# Nanobody variants against spore protein SP21

Target, SP21 from Desulfovibrionaceae: MSEVAKKEAVKELSRFRPATDILEREDGFHIFMDMPGVSREDMAIDLEEDELTVTGRSDQCPLPGEKFVEAQFGACEYVRSISISDIVDRERIKASLENGVLELFLPKVEKVQPKRITIQAQ

Starting nanobody: EVQLVESGGGLVQPGGSLRLSCAASGFTFSDYAMSWVRQAPGKGLEWIGRISKKGWTFYNPSLKSLVTISRDNSKNTLYLQMNSLRAEDTATYYCARPGKNSIFIRLGKSLDFPYWGQGTTVTVSS

The two are predicted to dock like this:
Amino acid sequence: MSEVAKKEAVKELSRFRPATDILEREDGFHIFMDMPGVSREDMAIDLEEDELTVTGRSDQCPLPGEKFVEAQFGACEYVRSISISDIVDRERIKASLENGVLELFLPKVEKVQPKRITIQAQ
Amino acid sequence: EVQLVESGGGLVQPGGSLRLSCAASGFTFSDYAMSWVRQAPGKGLEWIGRISKKGWTFYNPSLKSLVTISRDNSKNTLYLQMNSLRAEDTATYYCARPGKNSIFIRLGKSLDFPYWGQGTTVTVSS
Repeated sequence: MSEVAKKEAVKELSRFRPATDILEREDGFHIFMDMPGVSREDMAIDLEEDELTVTGRSDQCPLPGEKFVEAQFGACEYVRSISISDIVDRERIKASLENGVLELFLPKVEKVQPKRITIQAQ
Repeated sequence: EVQLVESGGGLVQPGGSLRLSCAASGFTFSDYAMSWVRQAPGKGLEWIGRISKKGWTFYNPSLKSLVTISRDNSKNTLYLQMNSLRAEDTATYYCARPGKNSIFIRLGKSLDFPYWGQGTTVTVSS
């Protein structure tokens, strides 16, 4: 009877997909993810092959049906994966988190330019 | 002054388990997230996982089922529990400390932490 209760310290958190906006601009892609209650140190951003995975965790999540299990109700994780295009400069990906919104900047690789355009602009 | 000292490495049979420790000194341990990283002989660095100040854990997806990271702030100690070890888990294991209040971002095999331990060697051999 009690033998099952002592297994796996790993708890299943309620998992949310953060609301995400993606904007393409001349300098690259700007991605915004809503992660309310997540602190910078409680977040991980991981690029594996062509998948950029964002994970954020919080103990302040608004969960439905919150009547009587508030102790477990407060913890959740936000998870979202995004496929990264070949035109993204993966060495220059940047992230910032402000007011519960994660902004990812995925700069485009620098173009090979004939740096003579100025001389030729006649 | 910042010191990170790993211990608990050694020889273990395939399928076995091992617990590594990282003793931290010279800084306020509870103010920092901590990471485990490994390097197999002749290979590049591989990030294993991270534990935040509050104890939230983040793992390399390819190692997630094999490892558990924990910390004891009262002992200034970081732990790595490894189970079901395989020969490919043979490596030198390092603990590392990031900058304070930083977002962890891993963009491939390059890992840049301000402080690293000396490492402890784990050999999984049949």

The site centred on target strand M43–E48, with acidic E41 and D42 in the preceding loop and I93–L97 nearby. The binder's CDR2 met the acidic loop. In its CDR3, F104 and R106 paired with the strand through backbone hydrogen bonds, while I103, I105 and L107 supplied hydrophobic packing.

All structures and binding effects here were predicted by computation, not measured. Numbering is sequential along each chain, without an antibody scheme, and all mutations are the binder's.

## CDR2 and the CDR3 strand

Variant 1, S102K with I103Y, underperformed the starting design in silico. Binder I103 had nestled against target R40, I45, A95 and S96, whereas S102 only grazed the site. The variant could not be placed reliably, but tyrosine may have been too bulky for the isoleucine's niche.

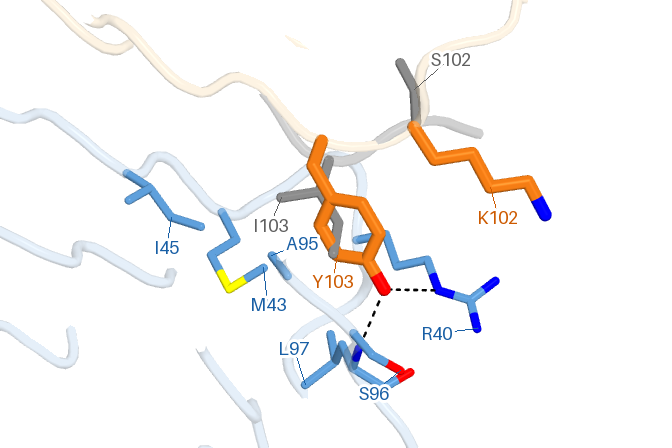
I103Y and S102K (old side chains gray, new orange), with target residues including R40, I45 and A95 in blue. Only one of the repeated predictions is pictured each time, with dashes for its possible hydrogen bonds; the discussion ignores those that don't recur across predictions.

Variant 2 combined S52V, K54F and I105W and was far inferior by the score, with no dependable binding geometry. It removed the hydroxyl and positive charge that had engaged target D42, and enlarged the side chain that had rested on target I45. Any of these could have been responsible.

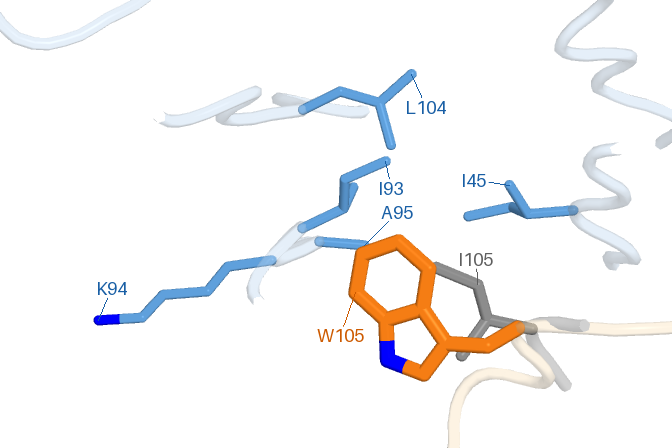
I105W with target I45, I93, K94 and A95.

S52G, F104G and G108R, in variant 3, were expected to hurt. Binder S52 had hydrogen-bonded to target D42, and F104 had covered target A44. No trustworthy complex emerged; the glycines removed both side chains and may have loosened the backbone that paired with target I45.

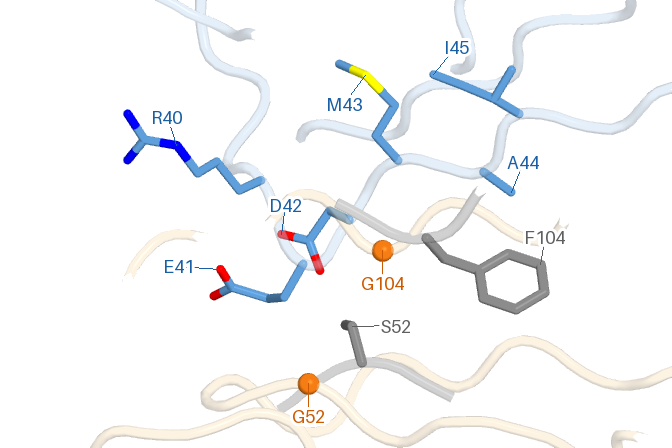
F104G and S52G with target D42, A44 and I45.

Variant 4 carried K54H, I105W and L107E and underperformed in silico, its placement uncertain. Mostly neutral histidine would poorly replace lysine's salt bridge to target D42, and glutamate put a charge where leucine had met hydrophobic target L47 and I93.

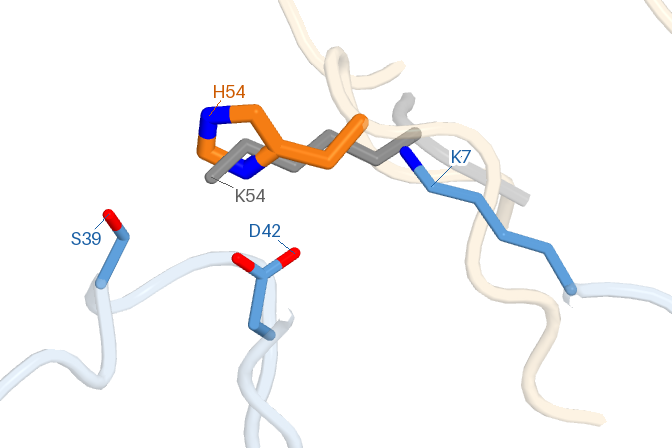
K54H with target K7, S39 and D42.

With F58V and S102N, variant 5 was far inferior by the score. Binder F58 had spread across target D42, M43, A44, T55 and R57. Short, β-branched valine may have fitted badly there, though no reliable model separated its effect from the asparagine's.

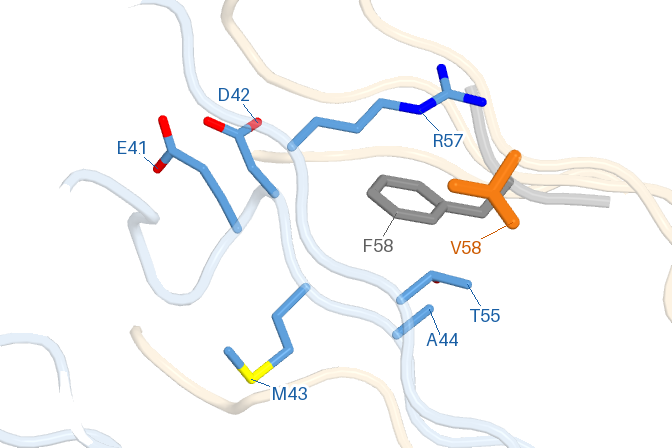
F58V with target D42, A44, T55 and R57.

Variant 6, W56R, T57I and R106M, underperformed severely in silico and yielded no convincing complex. Binder W56 had lain against target R57, which an arginine might repel. Methionine could not keep the salt bridges from binder R106 to target D46 and E48.

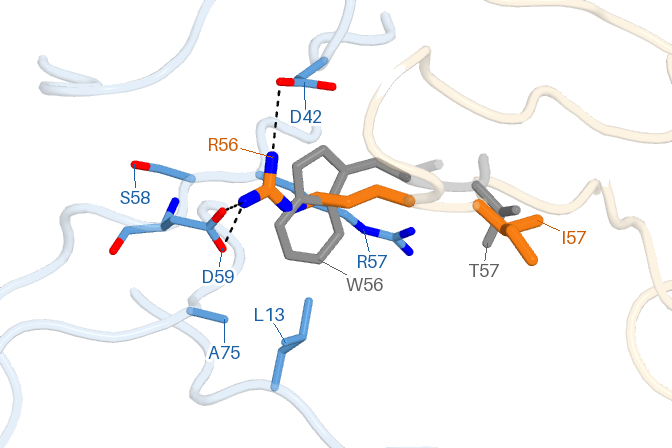
W56R and T57I with target D42, R57 and D59.

Together, S52Y, N101Y and R106L in variant 7 were expected to hurt greatly. The new contacts were unresolved, but tyrosine may have crowded target D42 where the small S52 had bonded, and leucine removed the charge facing target D46 and E48. The starting design remained the running best.

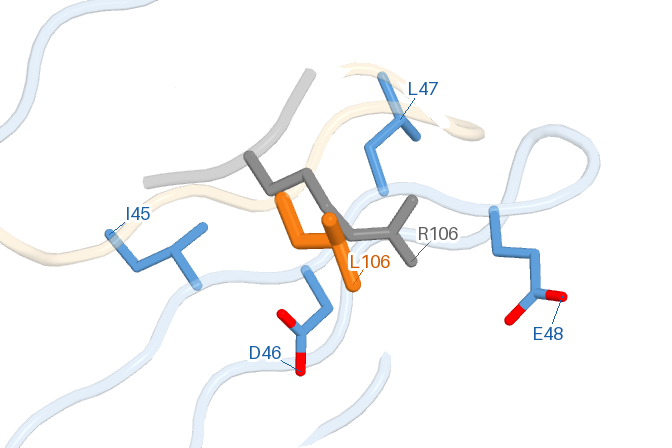
R106L with target I45, D46, L47 and E48.

## Along the target strand and its neighbours

Variant 8 introduced F58L, G99D and L107P and outperformed the start in silico, becoming the running best. Binder L58 kept only target A44 from the phenylalanine's broad footprint, P107 kept target L47 but lost I93, and D99 made no lasting contact. Elsewhere, binder I105 gained target K94 and binder W56 left target L13. These contacts did not explain the gain, though proline may have stiffened CDR3 in a suitable shape.

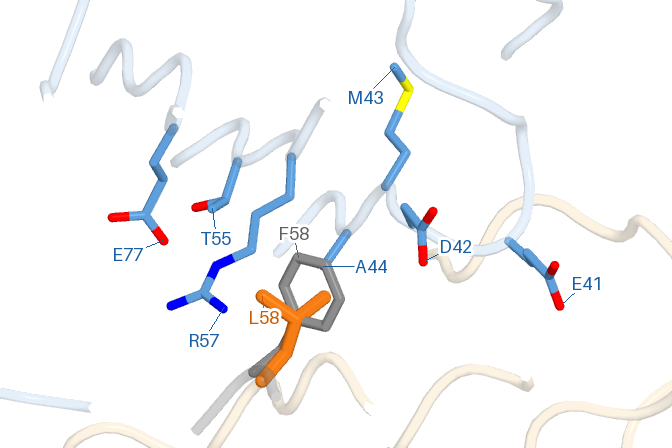
F58L with target M43, A44, T55 and R57.

Variant 9 added R50K, R106M and G108H and was far inferior to the new running best by the score. Binder K50 still bonded to the backbone of target E41, and H108 engaged target R90 and E91. Binder M106 preserved the strand pairing but lost the salt bridges to target D46 and E48, suggesting that charge mattered at this position.

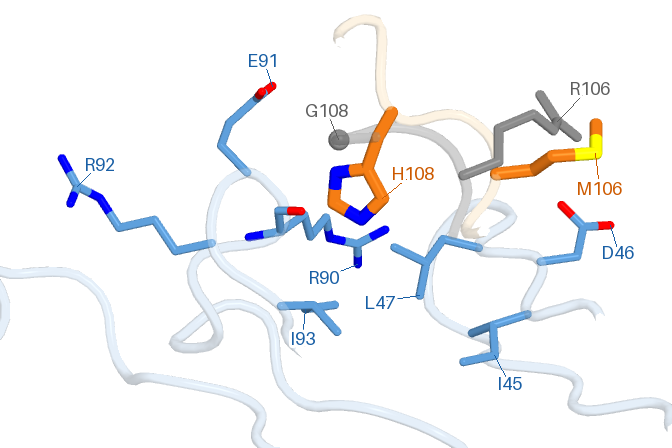
R106M and G108H with target D46, L47, R90 and E91.

In variant 10, L58F, R106S and P107L underperformed in silico. The reversions restored broader packing, and binder S106 hydrogen-bonded to target D46, but the salt bridges were gone again. Extra packing apparently did not make up for them, although the reversions may themselves have been costly.

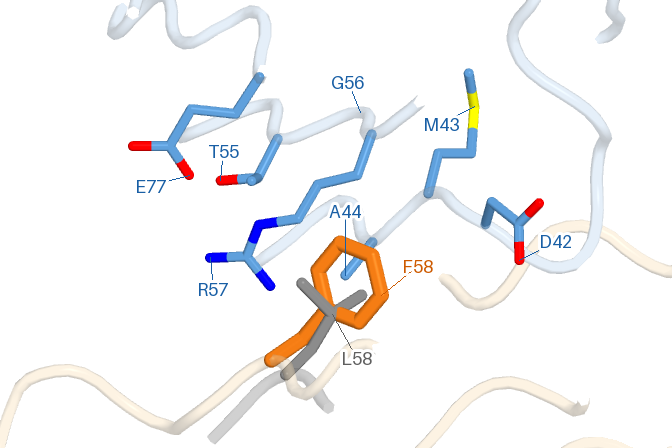
L58F with target D42, A44, T55 and R57.

Variant 11, I103F, F104S and I105W, was expected to hurt substantially and had no credible placement. The binder's isoleucines had both packed against target I45 and A95, where aromatic rings may not have fitted. Serine also removed the ring covering target A44.

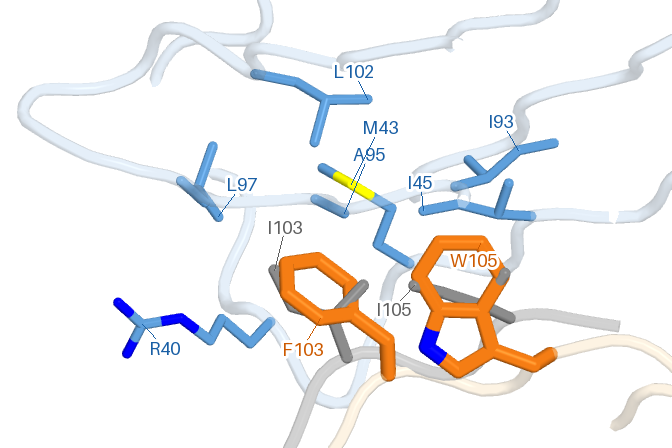
I103F and I105W with target M43, I45, I93 and A95.

R50K, S102D and I105M made variant 12 far inferior by the score. Binder M105 held target I45 and I93 but lost K94 and A95. Binder K50 kept its hydrogen bond to target E41 but no longer packed there, and D102 brought a negative charge near that glutamate. Thinner packing and repulsion were both plausible causes.

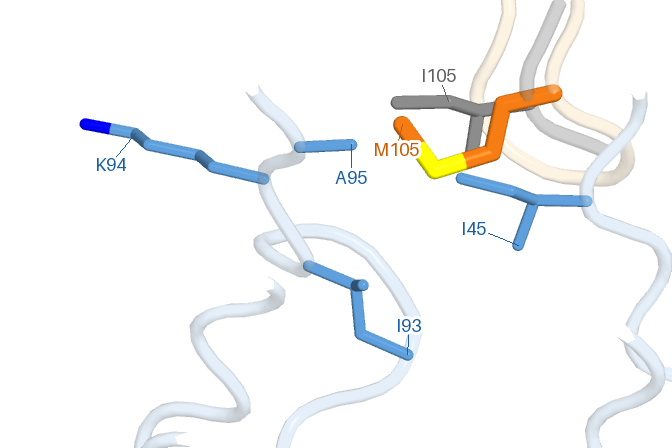
I105M with target I45, I93, K94 and A95.

Variant 13 paired S102G with G108D and underperformed badly in silico, leaving the binding geometry uncertain. Both original residues had only skimmed the target, so lost contacts explained little. Altered loop flexibility or an aspartate near target E91 might have contributed.

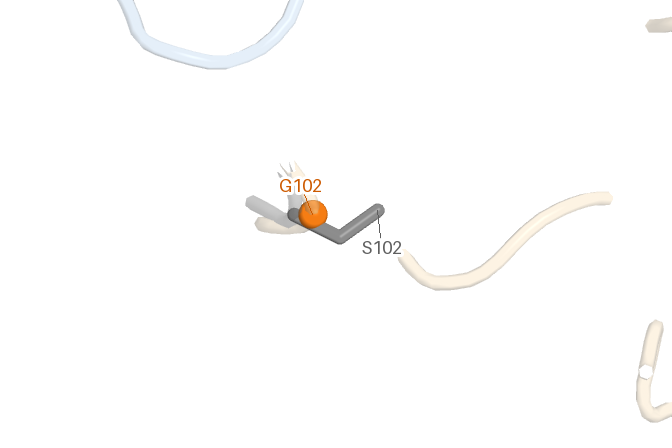
S102G, with no target residue near enough to draw.

## The acidic loop and the flanks of CDR3

Variant 14, K53Y, N101Q and I103E, was far inferior by the score and could not be positioned with confidence. Binder K53 and N101 had been peripheral in the running best. The likelier problem was glutamate at 103, a charge facing nonpolar target M43, I45 and A95.

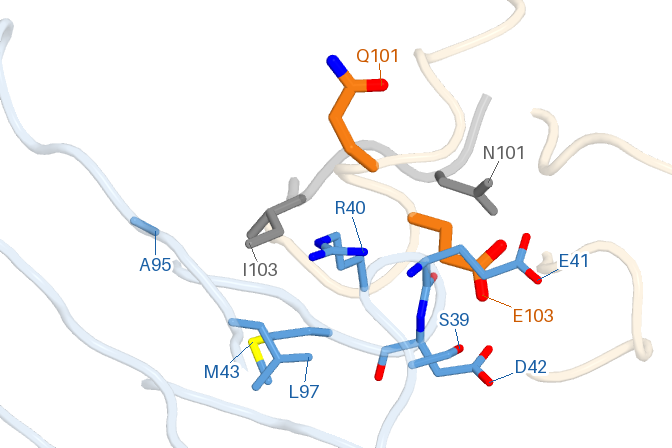
I103E and N101Q, overlaid on the earlier design's pose, with target R40, M43 and A95.

K53S, N101R and S110Q were expected to help, and variant 15 became the running best. Where lysine had only brushed target E41, binder S53 hydrogen-bonded to it through both backbone and side chain. This may have outweighed placing binder R101 near the like-charged target R40 and losing a salt bridge between binder K54 and target D59. Binder Q110 made no persistent contact.

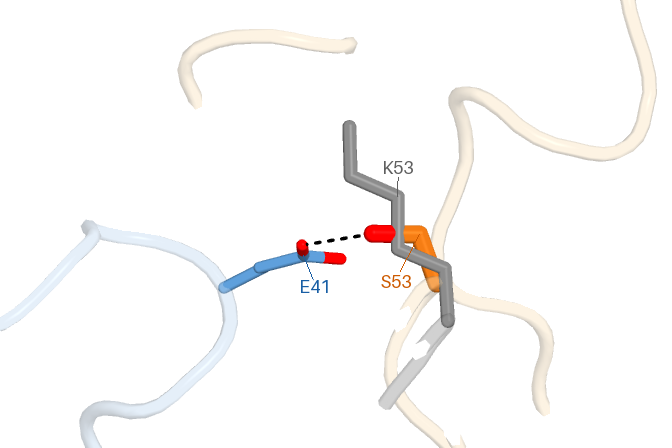
K53S with target E41.

Variant 16 added S53N, F104Y and I105E and underperformed sharply in silico. It replaced the serine bonded to target E41 and put a carboxylate where binder I105 had packed against target I45, I93 and K94. Burying that charge was a plausible cost, but no dependable complex confirmed it.

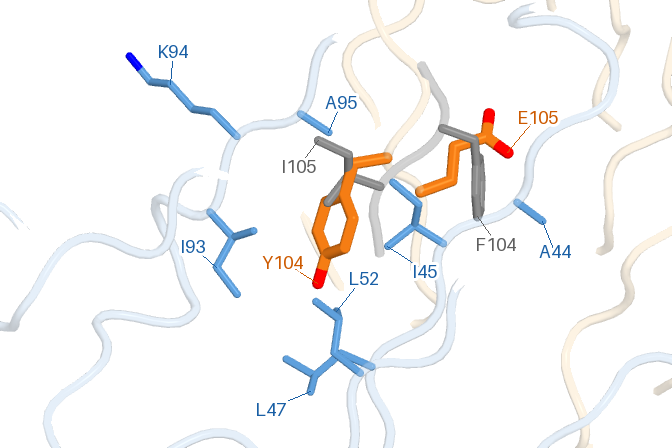
F104Y and I105E with target A44, I45, I93 and K94.

Variant 17, with R50K, W56K and L58M, was far inferior by the score, its placement unresolved. Binder W56 had covered target D42, R57, S58 and D59, a broad surface that lysine probably could not match. R50K, present in earlier unfavourable variants, was also suspect.

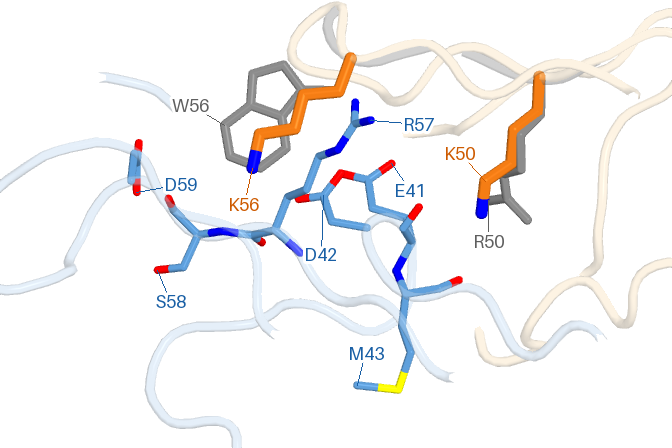
W56K and R50K, overlaid on the earlier design's pose, with target E41, D42 and R57.

Variant 18 combined R101N with K109G and outperformed the running best in silico, so both mutations were kept. The restored asparagine removed the positive charge beside target R40 and made a backbone hydrogen bond to target E41. Binder S53 shifted its bonds from target E41 to D42, which the binder's K54 backbone also engaged. Binder G109 gave up only faint contact with target I93 and K94. Relieved repulsion was a reasonable explanation, though neither mutation was tested alone.

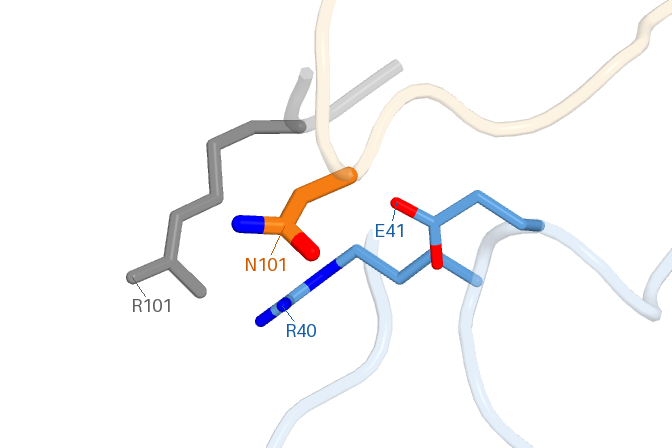
R101N with target R40 and E41.

## The whole interface

Variant 18 was the best design overall: EVQLVESGGGLVQPGGSLRLSCAASGFTFSDYAMSWVRQAPGKGLEWIGRISSKGWTLYNPSLKSLVTISRDNSKNTLYLQMNSLRAEDTATYYCARPDKNSIFIRPGGQLDFPYWGQGTTVTVSS

It carried K53S, F58L, G99D, L107P, K109G and S110Q. It far outperformed the start in silico, and its predicted interface was moderately confident.

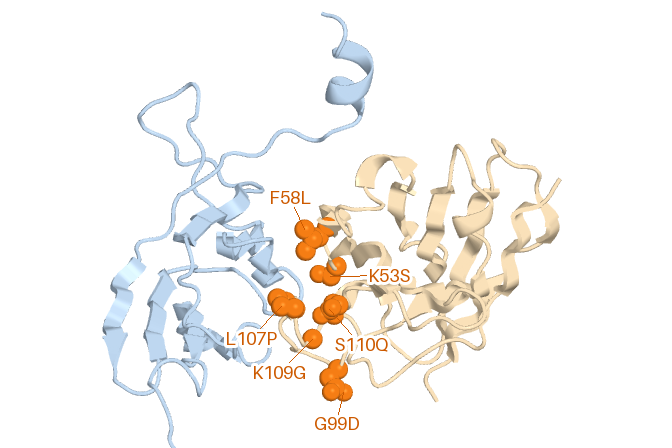
The final complex, with the target pale blue, the binder pale orange and side chains differing from the start as orange spheres.

Because mutations came in groups, the preferences of single positions remained inferences. In CDR3, the predictions favored backbone pairing from binder F104 and R106 to target I45 and L47, with isoleucines at 103 and 105 against the hydrophobic surface around target I45 and A95. They also favored phenylalanine over target A44 and arginine reaching target D46 and E48. In CDR2, they favored R50 bonding to target E41, small hydrogen-bonding residues at 52 and 53 and lysine at 54 around target D42, and tryptophan at 56 against target R57. Binder L58 and P107 were favored as part of a group, despite initially narrower contacts.

The predictions argued against aromatic or acidic residues at binder positions 103 and 105, a neutral residue at 106, a basic one at 56 and, more tentatively, lysine at 50 or a positive charge beside target R40.